Researcher: The target is a DUF4352 domain-containing protein from Nostoc: MAKVYLNDIKCIDEQDPRGSDNNDEIYYLVESGSKKNTVSNSFDAGEILFPDKLLENDPATKADPLFFTLWEDDPGSSGDDKFKSIRQTLGSDPGTIKDGGIFFDGTTGYFEFRFSGNGGEYELGFSVR

The starting nanobody, numbered sequentially along its chain, is: DVQLVESGGGLVQPGGSLRLSCAASGFTFSDYPMSWFRQAPGKEREFIGAISRSGGLTYYAVSEKGRFTISRDNSKNTLYLQMNSLRPEDTAVYYCAAIDALRGVTRAENYIYWGQGTLVTVSS

The two are predicted to dock like this:
């Protein structure tokens, strides 16, 4: 039975040389999104966090996949923003990208996804094992 | 008693290669992401790159452009830095360091264990 781990988060150097050194937090939601999981309150371009975090105790399967979304906390108290673009950058097909998130179906391996939007760009690494 | 001990530094001609080693003891090496830093005379300590707990993922500062390769052997509790095409500006003291992932991102202040460093001199 394969569980999904968030292994690493890398802040990508954007075309803007100022980078993403603001007070914004990123967080993720798993399953139906009722629980907010804060990851970091700041990154500079090129910085890496290694959470090595189990996303859910129950394994992901094709019949009951794990749904993952990434969000940016906007400190101006406007609604938070879901990252707008996701593309896979490493690994075989682990499941499906749709509905602004990733559905992990329990396919084992290491996978990377690029999340872009709202002036930020992050690369997240996941292992399913 | 935690120790990180770098070795393999020395004098090398421009264009040469060196392999640095960092021997770890006193902690569970495989539980820690590791990094290399360097500090040239009169300069701030500079991040070179990082490697994941398993060794499967490596990250490098943009300026390194594929000349350096980080690896680890968890069975030997050893971190490595392979440096190729060395230049006089690579002259520095090289440090290995371990980060506790719960302390934050890869900034020098977030590393909990540091070696004493090994000197690399690249002279023309």
């Amino acid at each position: 039975m394969a569980k999904v781990y968030l292994n690493d988060i890398k802040c990508i150097d954007e075309q803007d040389p100022r980078g993403s050194d603001n007070n914004d937090e990123i967080y993720y939601l798993v399953e139906s999104g009722s629980k907010k999981n804060t990851v970091s309150n700041s990154f500079d371009a090129g910085e890496i966090l290694f959470p090595d975090k189990l996303l859910e105790n129950d394994p992901a399967t094709k019949a009951d996949p794990l749904f993952f979304t990434l969000w940016e906390d906007d400190p101006g108290s406007s609604g938070d923003d879901k990252f707008k673009s996701i593309r896979q950058t490493l690994g075989s097909d682990p499941g499906t990208i749709k509905d602004g998130g990733i559905f992990f179906d329990g396919t084992t391996g290491y996978f990377e996804f690029r999340f872009s939007g709202n002036g930020g760009e992050y690369e997240l690494g996941f292992s399913v094992r | 008693d935690v120790q990180l001990v770098e070795s393999g530094g020395g004098l090398v001609q421009p264009g040469g290669s060196l392999r640095l080693s960092c021997a770890a003891s006193g902690f569970t090496f495989s539980d820690y992401p590791m990094s290399w830093f360097r500090q040239a005379p009169g300069k701030e300590r500079e991040f070179i790159g990082a490697i994941s707990r398993s060794g499967g993922l490596t990250y490098y500062a943009v300026s390194e452009k594929g000349r350096f390769t980080i690896s680890r052997d968890n069975s030997k509790n050893t971190l490595y830095l392979q440096m190729n095409s060395l230049r006089p500006e690579d002259t520095a003291v090289y440090y290995c360091a371990a980060i506790d992932a719960l302390r934050g991102v890869t900034r020098a202040e977030n590393y909990i264990y540091w070696g004493q460093g090994t000197l690399v001199t690249v002279s023309s």

Modeller: All structures and outcomes here are computed predictions, not measurements, and real binding may differ.

Researcher: What is the expected binding outcome of the binder substitution L57I, relative to the start?

Modeller: Likely impaired. L57, in CDR2, rests against target Y110. Isoleucine branches closer to the backbone and may fit less well, but the variant has no reliable placement to confirm that.

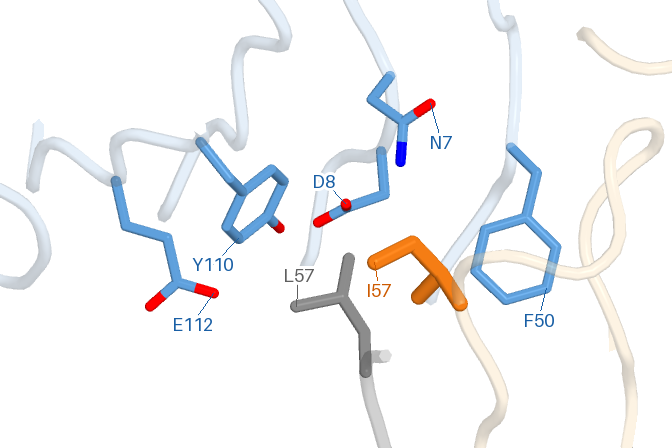
L57I is shown near target F50 and Y110, with the old side chain gray, the new one orange and target residues blue. These views use one predicted model apiece and draw its polar contacts as dashes; some don't hold up in repeat predictions, and the text doesn't count them.

Researcher: Hypothetically, would R53M make binding worse or better?

Modeller: Worse, by prediction. R53 in CDR2 hydrogen-bonds to the backbone of target F50 and lies against target D52. Methionine leaves the pose uncertain, plausibly because it lacks arginine's charge and hydrogen-bond donors.

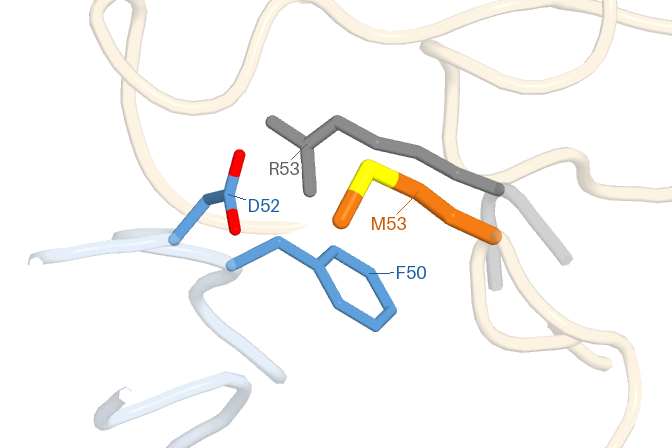
R53M is shown with target F50 and D52.

Researcher: Would R53Y, Y59K and G104M together hurt binding?

Modeller: Yes, they're predicted to hurt. Besides R53, this replaces Y59, which hydrogen-bonds to target D8 and contacts target K10, I48 and F50, and G104 in CDR3, which grazes target I48 and L49. No dependable pose emerges, and no single substitution can be blamed.

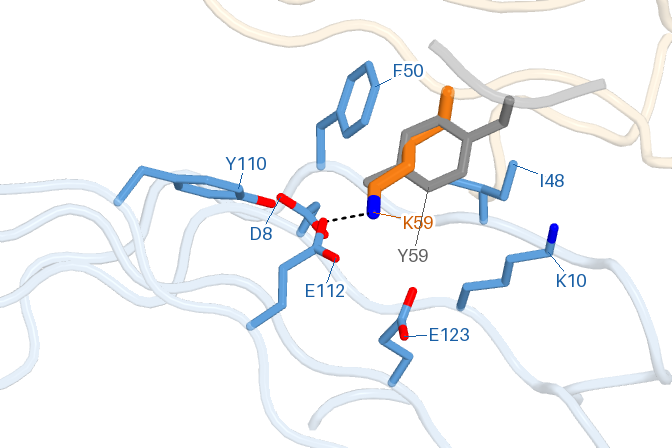
Y59K is shown near target D8, K10, I48 and F50.

Researcher: Does G104L alone bring stronger binding?

Modeller: No, predicted binding weakens, so the start remains the incumbent. Leucine adds bulk and restricts the backbone where glycine only brushes the target, but without a trustworthy pose the cause is unclear.

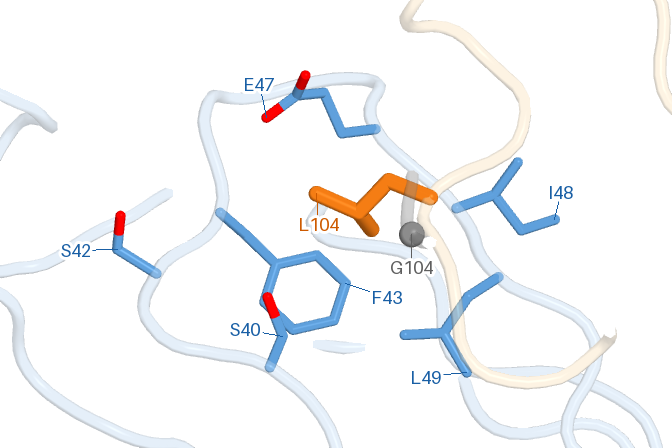
G104L is shown near target F43, E47, I48 and L49.

Researcher: What is expected from A50P, R103L and G104L together?

Modeller: Likely improved binding, and this becomes the incumbent. L104 now nestles against target F43, E47 and L49. L103 grazes target L49, where arginine had no steady contact, and the binder's P50 meets target F50 as alanine did.

Nearby, the backbone-to-backbone hydrogen bond with target I48 passes from binder T106 to V105, which trades target E47 and L49 for F50. Binder R53 gains a hydrogen bond to the backbone of target P51. Since G104L alone fares worse, the leucine apparently needs one or both companions.

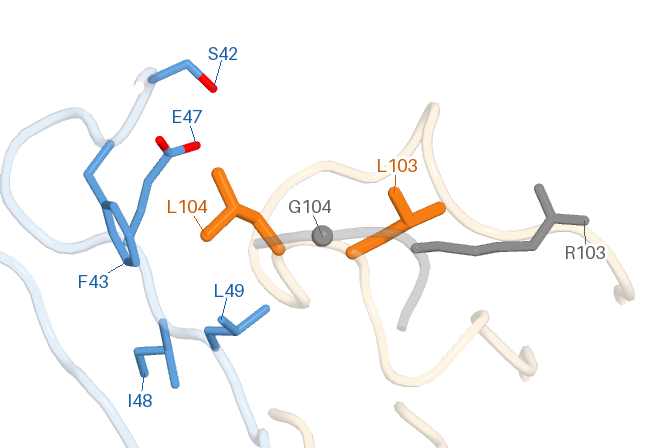
G104L and R103L are shown near target F43, E47 and L49.

Researcher: Would R53I make this new incumbent worse or better?

Modeller: Worse, as modelled. Arginine here forms a salt bridge with target D52 as well as its backbone hydrogen bond. Isoleucine can make neither and only skims D52, suggesting that this spot favors polar contacts.

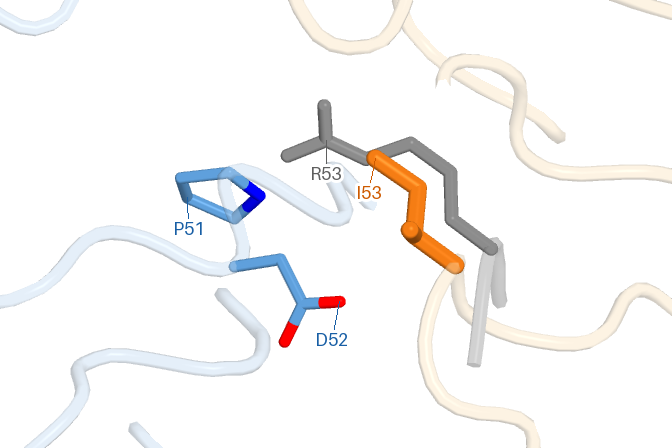
R53I is shown with target P51 and D52.

Researcher: Would P50A, I99V and L104A hurt how the binder sticks?

Modeller: Yes, they're predicted to hurt badly. Binder I99 has no steady target contact, but P50 touches target F50, and L104 covers target F43, E47 and L49. Shrinking those two may cost packing, though the pose is unresolved and the effects are inseparable.

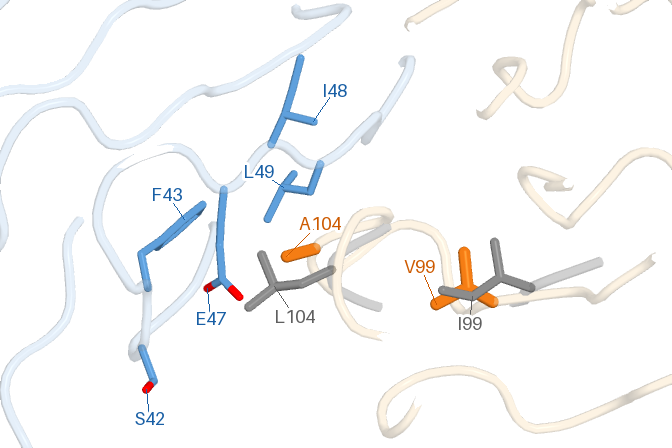
L104A and I99V are shown near target F43, E47 and L49.

Researcher: Do S52T, L103G and L104I strengthen binding?

Modeller: No, predicted binding weakens greatly, with no convincing pose. Binder S52 sits against target F50, and both leucines reach target L49. Added branching near the backbone or a looser CDR3 could be responsible, but this round cannot tell them apart.

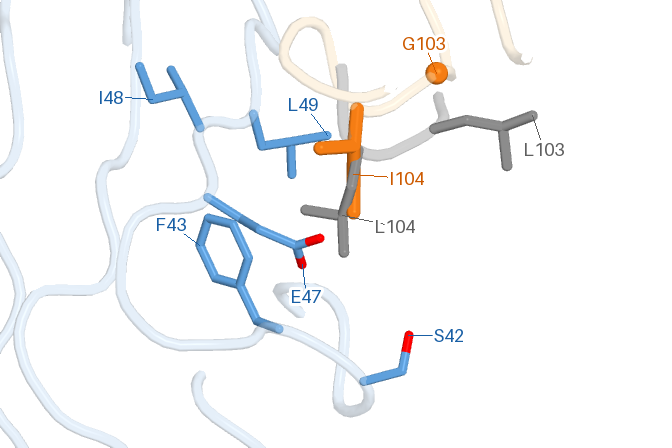
L104I and L103G are shown near target F43, E47 and L49.

Researcher: What is the expected outcome of L102P?

Modeller: Likely severely impaired binding. L102 only grazes target L49, yet the variant cannot be placed reliably. Proline may distort CDR3, since it constrains the backbone and removes an amide hydrogen.

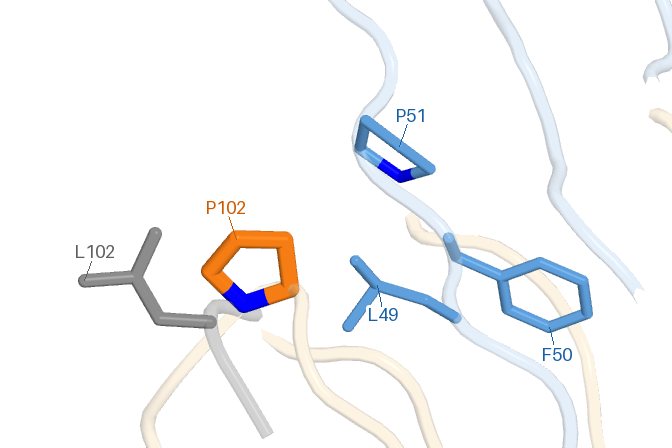
L102P is laid onto the earlier design's pose beside target L49, F50 and P51.

Researcher: Would L102T make binding worse or better?

Modeller: Better, by prediction, and it is carried forward. Threonine touches target L49 as lightly as leucine does, so the contacts don't explain the gain. A smaller, polar residue may suit the loop without imposing proline's constraints.

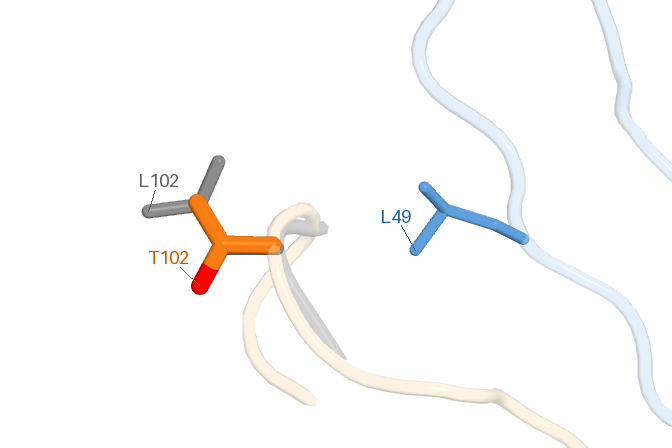
L102T is shown with target L49.

Researcher: Would A101Y hurt binding?

Modeller: No, likely no real effect, and the incumbent keeps alanine. A101 in CDR3 brushes target L49 and F50, whereas tyrosine leans on target P51. That new contact apparently brings no net benefit.

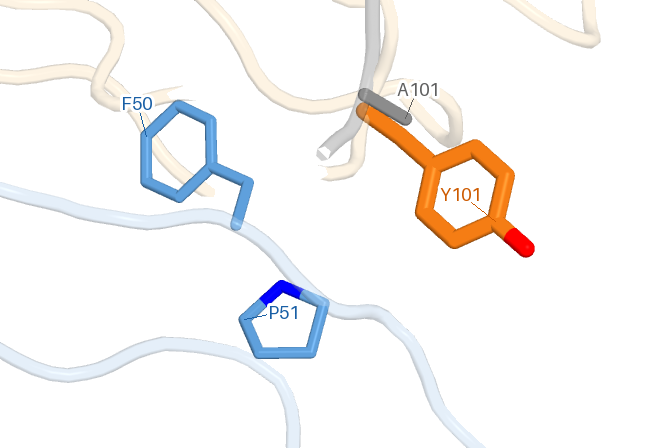
A101Y is shown with target F50 and P51.

Researcher: Does L104V give stronger binding than the incumbent's?

Modeller: No, computed binding is far weaker. Valine keeps leucine's contacts with target F43 and E47 but loses L49. It is probably too short to span that patch.

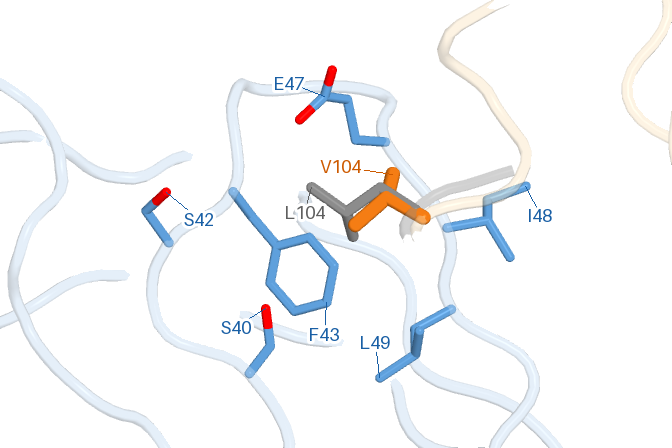
L104V is shown near target F43, E47 and L49.

Researcher: What is expected of R107K?

Modeller: Likely greatly impaired binding. R107 in CDR3 both lies against target E47 and forms a salt bridge with it. Lysine retains only the salt bridge, which suggests that arginine's broad, flat end matters beyond its charge.

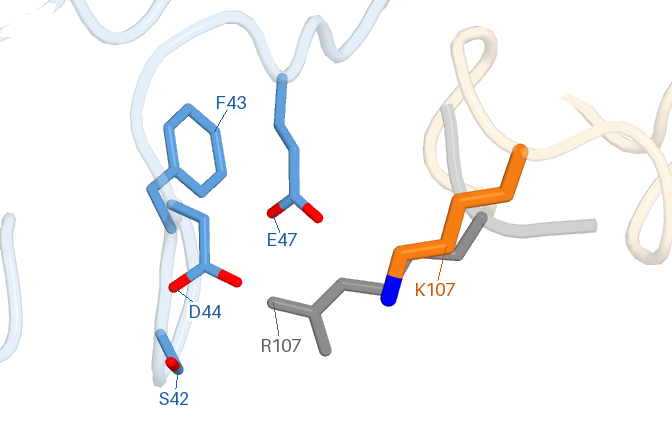
R107K is shown near target F43, D44 and E47.

Researcher: Hypothetically, is T106L worse or better?

Modeller: Far worse, in the prediction. T106 in CDR3 fits against target E47 and I48 and hydrogen-bonds to the latter's backbone. Leucine is bulkier and has no hydroxyl, which may be why no clear pose emerges.

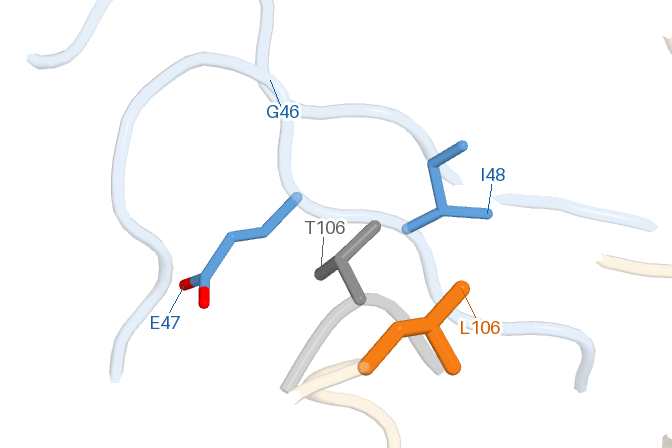
T106L is laid onto the earlier design's pose beside target G46, E47 and I48.

Researcher: Would P50A, L57I and T102D hurt binding?

Modeller: Yes, a large loss is predicted, and the placement is uncertain. In the incumbent, P50 meets target F50, L57 meets target N7, D8 and F50, and T102 grazes target L49. L57I is unfavorable alone in the starting design, but losing the proline or adding negative charge near an acidic surface could also contribute.

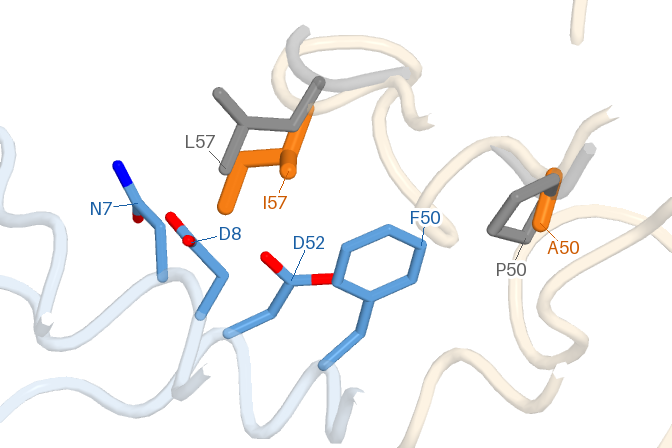
L57I and P50A are laid onto the earlier design's pose beside target N7, D8, F50 and D52.

Researcher: Does G55L bring stronger binding?

Modeller: Yes, stronger binding is predicted, and it is kept. G55 in CDR2 has no steady contact, while leucine reaches target N7 and Y110. The added packing seems to outweigh binder T106 losing its hydrogen bond to target I48, so that bond alone may not explain the T106L result.

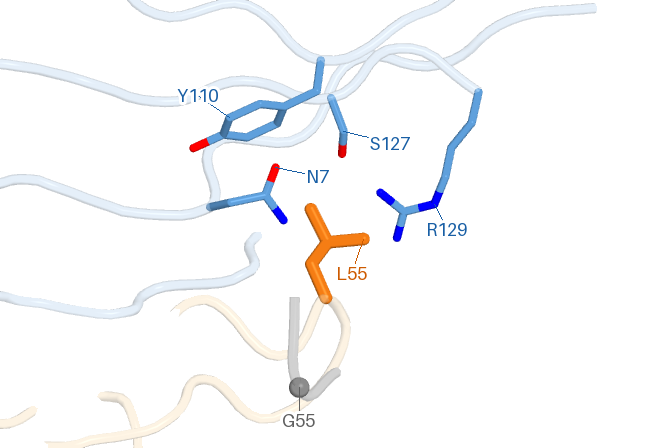
G55L is shown near target N7 and Y110, with the old binder laid onto the new pose.

Researcher: Which design is best overall?

Modeller: The one carrying A50P, G55L, L102T, R103L and G104L. It is predicted to bind far better than the start, with moderate confidence in its interface: DVQLVESGGGLVQPGGSLRLSCAASGFTFSDYPMSWFRQAPGKEREFIGPISRSLGLTYYAVSEKGRFTISRDNSKNTLYLQMNSLRPEDTAVYYCAAIDATLLVTRAENYIYWGQGTLVTVSS

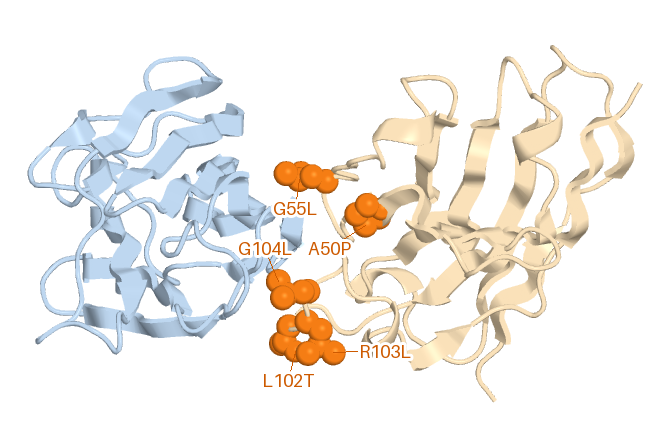
The whole final complex has the target pale blue, the binder pale orange and side chains that differ from the start as orange spheres.

Researcher: What does this target want from a binder?

Modeller: The predictions favor close packing along target residues E47 to F50, flanked by polar contacts. Binder P33, P50, S52, L57, Y59 and V105 gather around target F50, with V105 also pairing with the backbone of target I48 and Y59 hydrogen-bonding to target D8. Arginines are favored at binder positions 53 and 107, facing target D52 and E47 respectively.

Leucine suits binder positions 55 and 57, near target Y110. It also suits 104, spanning target F43 and L49, when accompanied by binder P50 and L103. Threonine is the preferred residue among those tried at 102 and 106.

The predictions argue against proline at 102, leucine at 106 and hydrophobic replacements at 53. They also disfavor the seemingly conservative L57I, L104V and R107K, suggesting that shape and reach matter here alongside chemical class.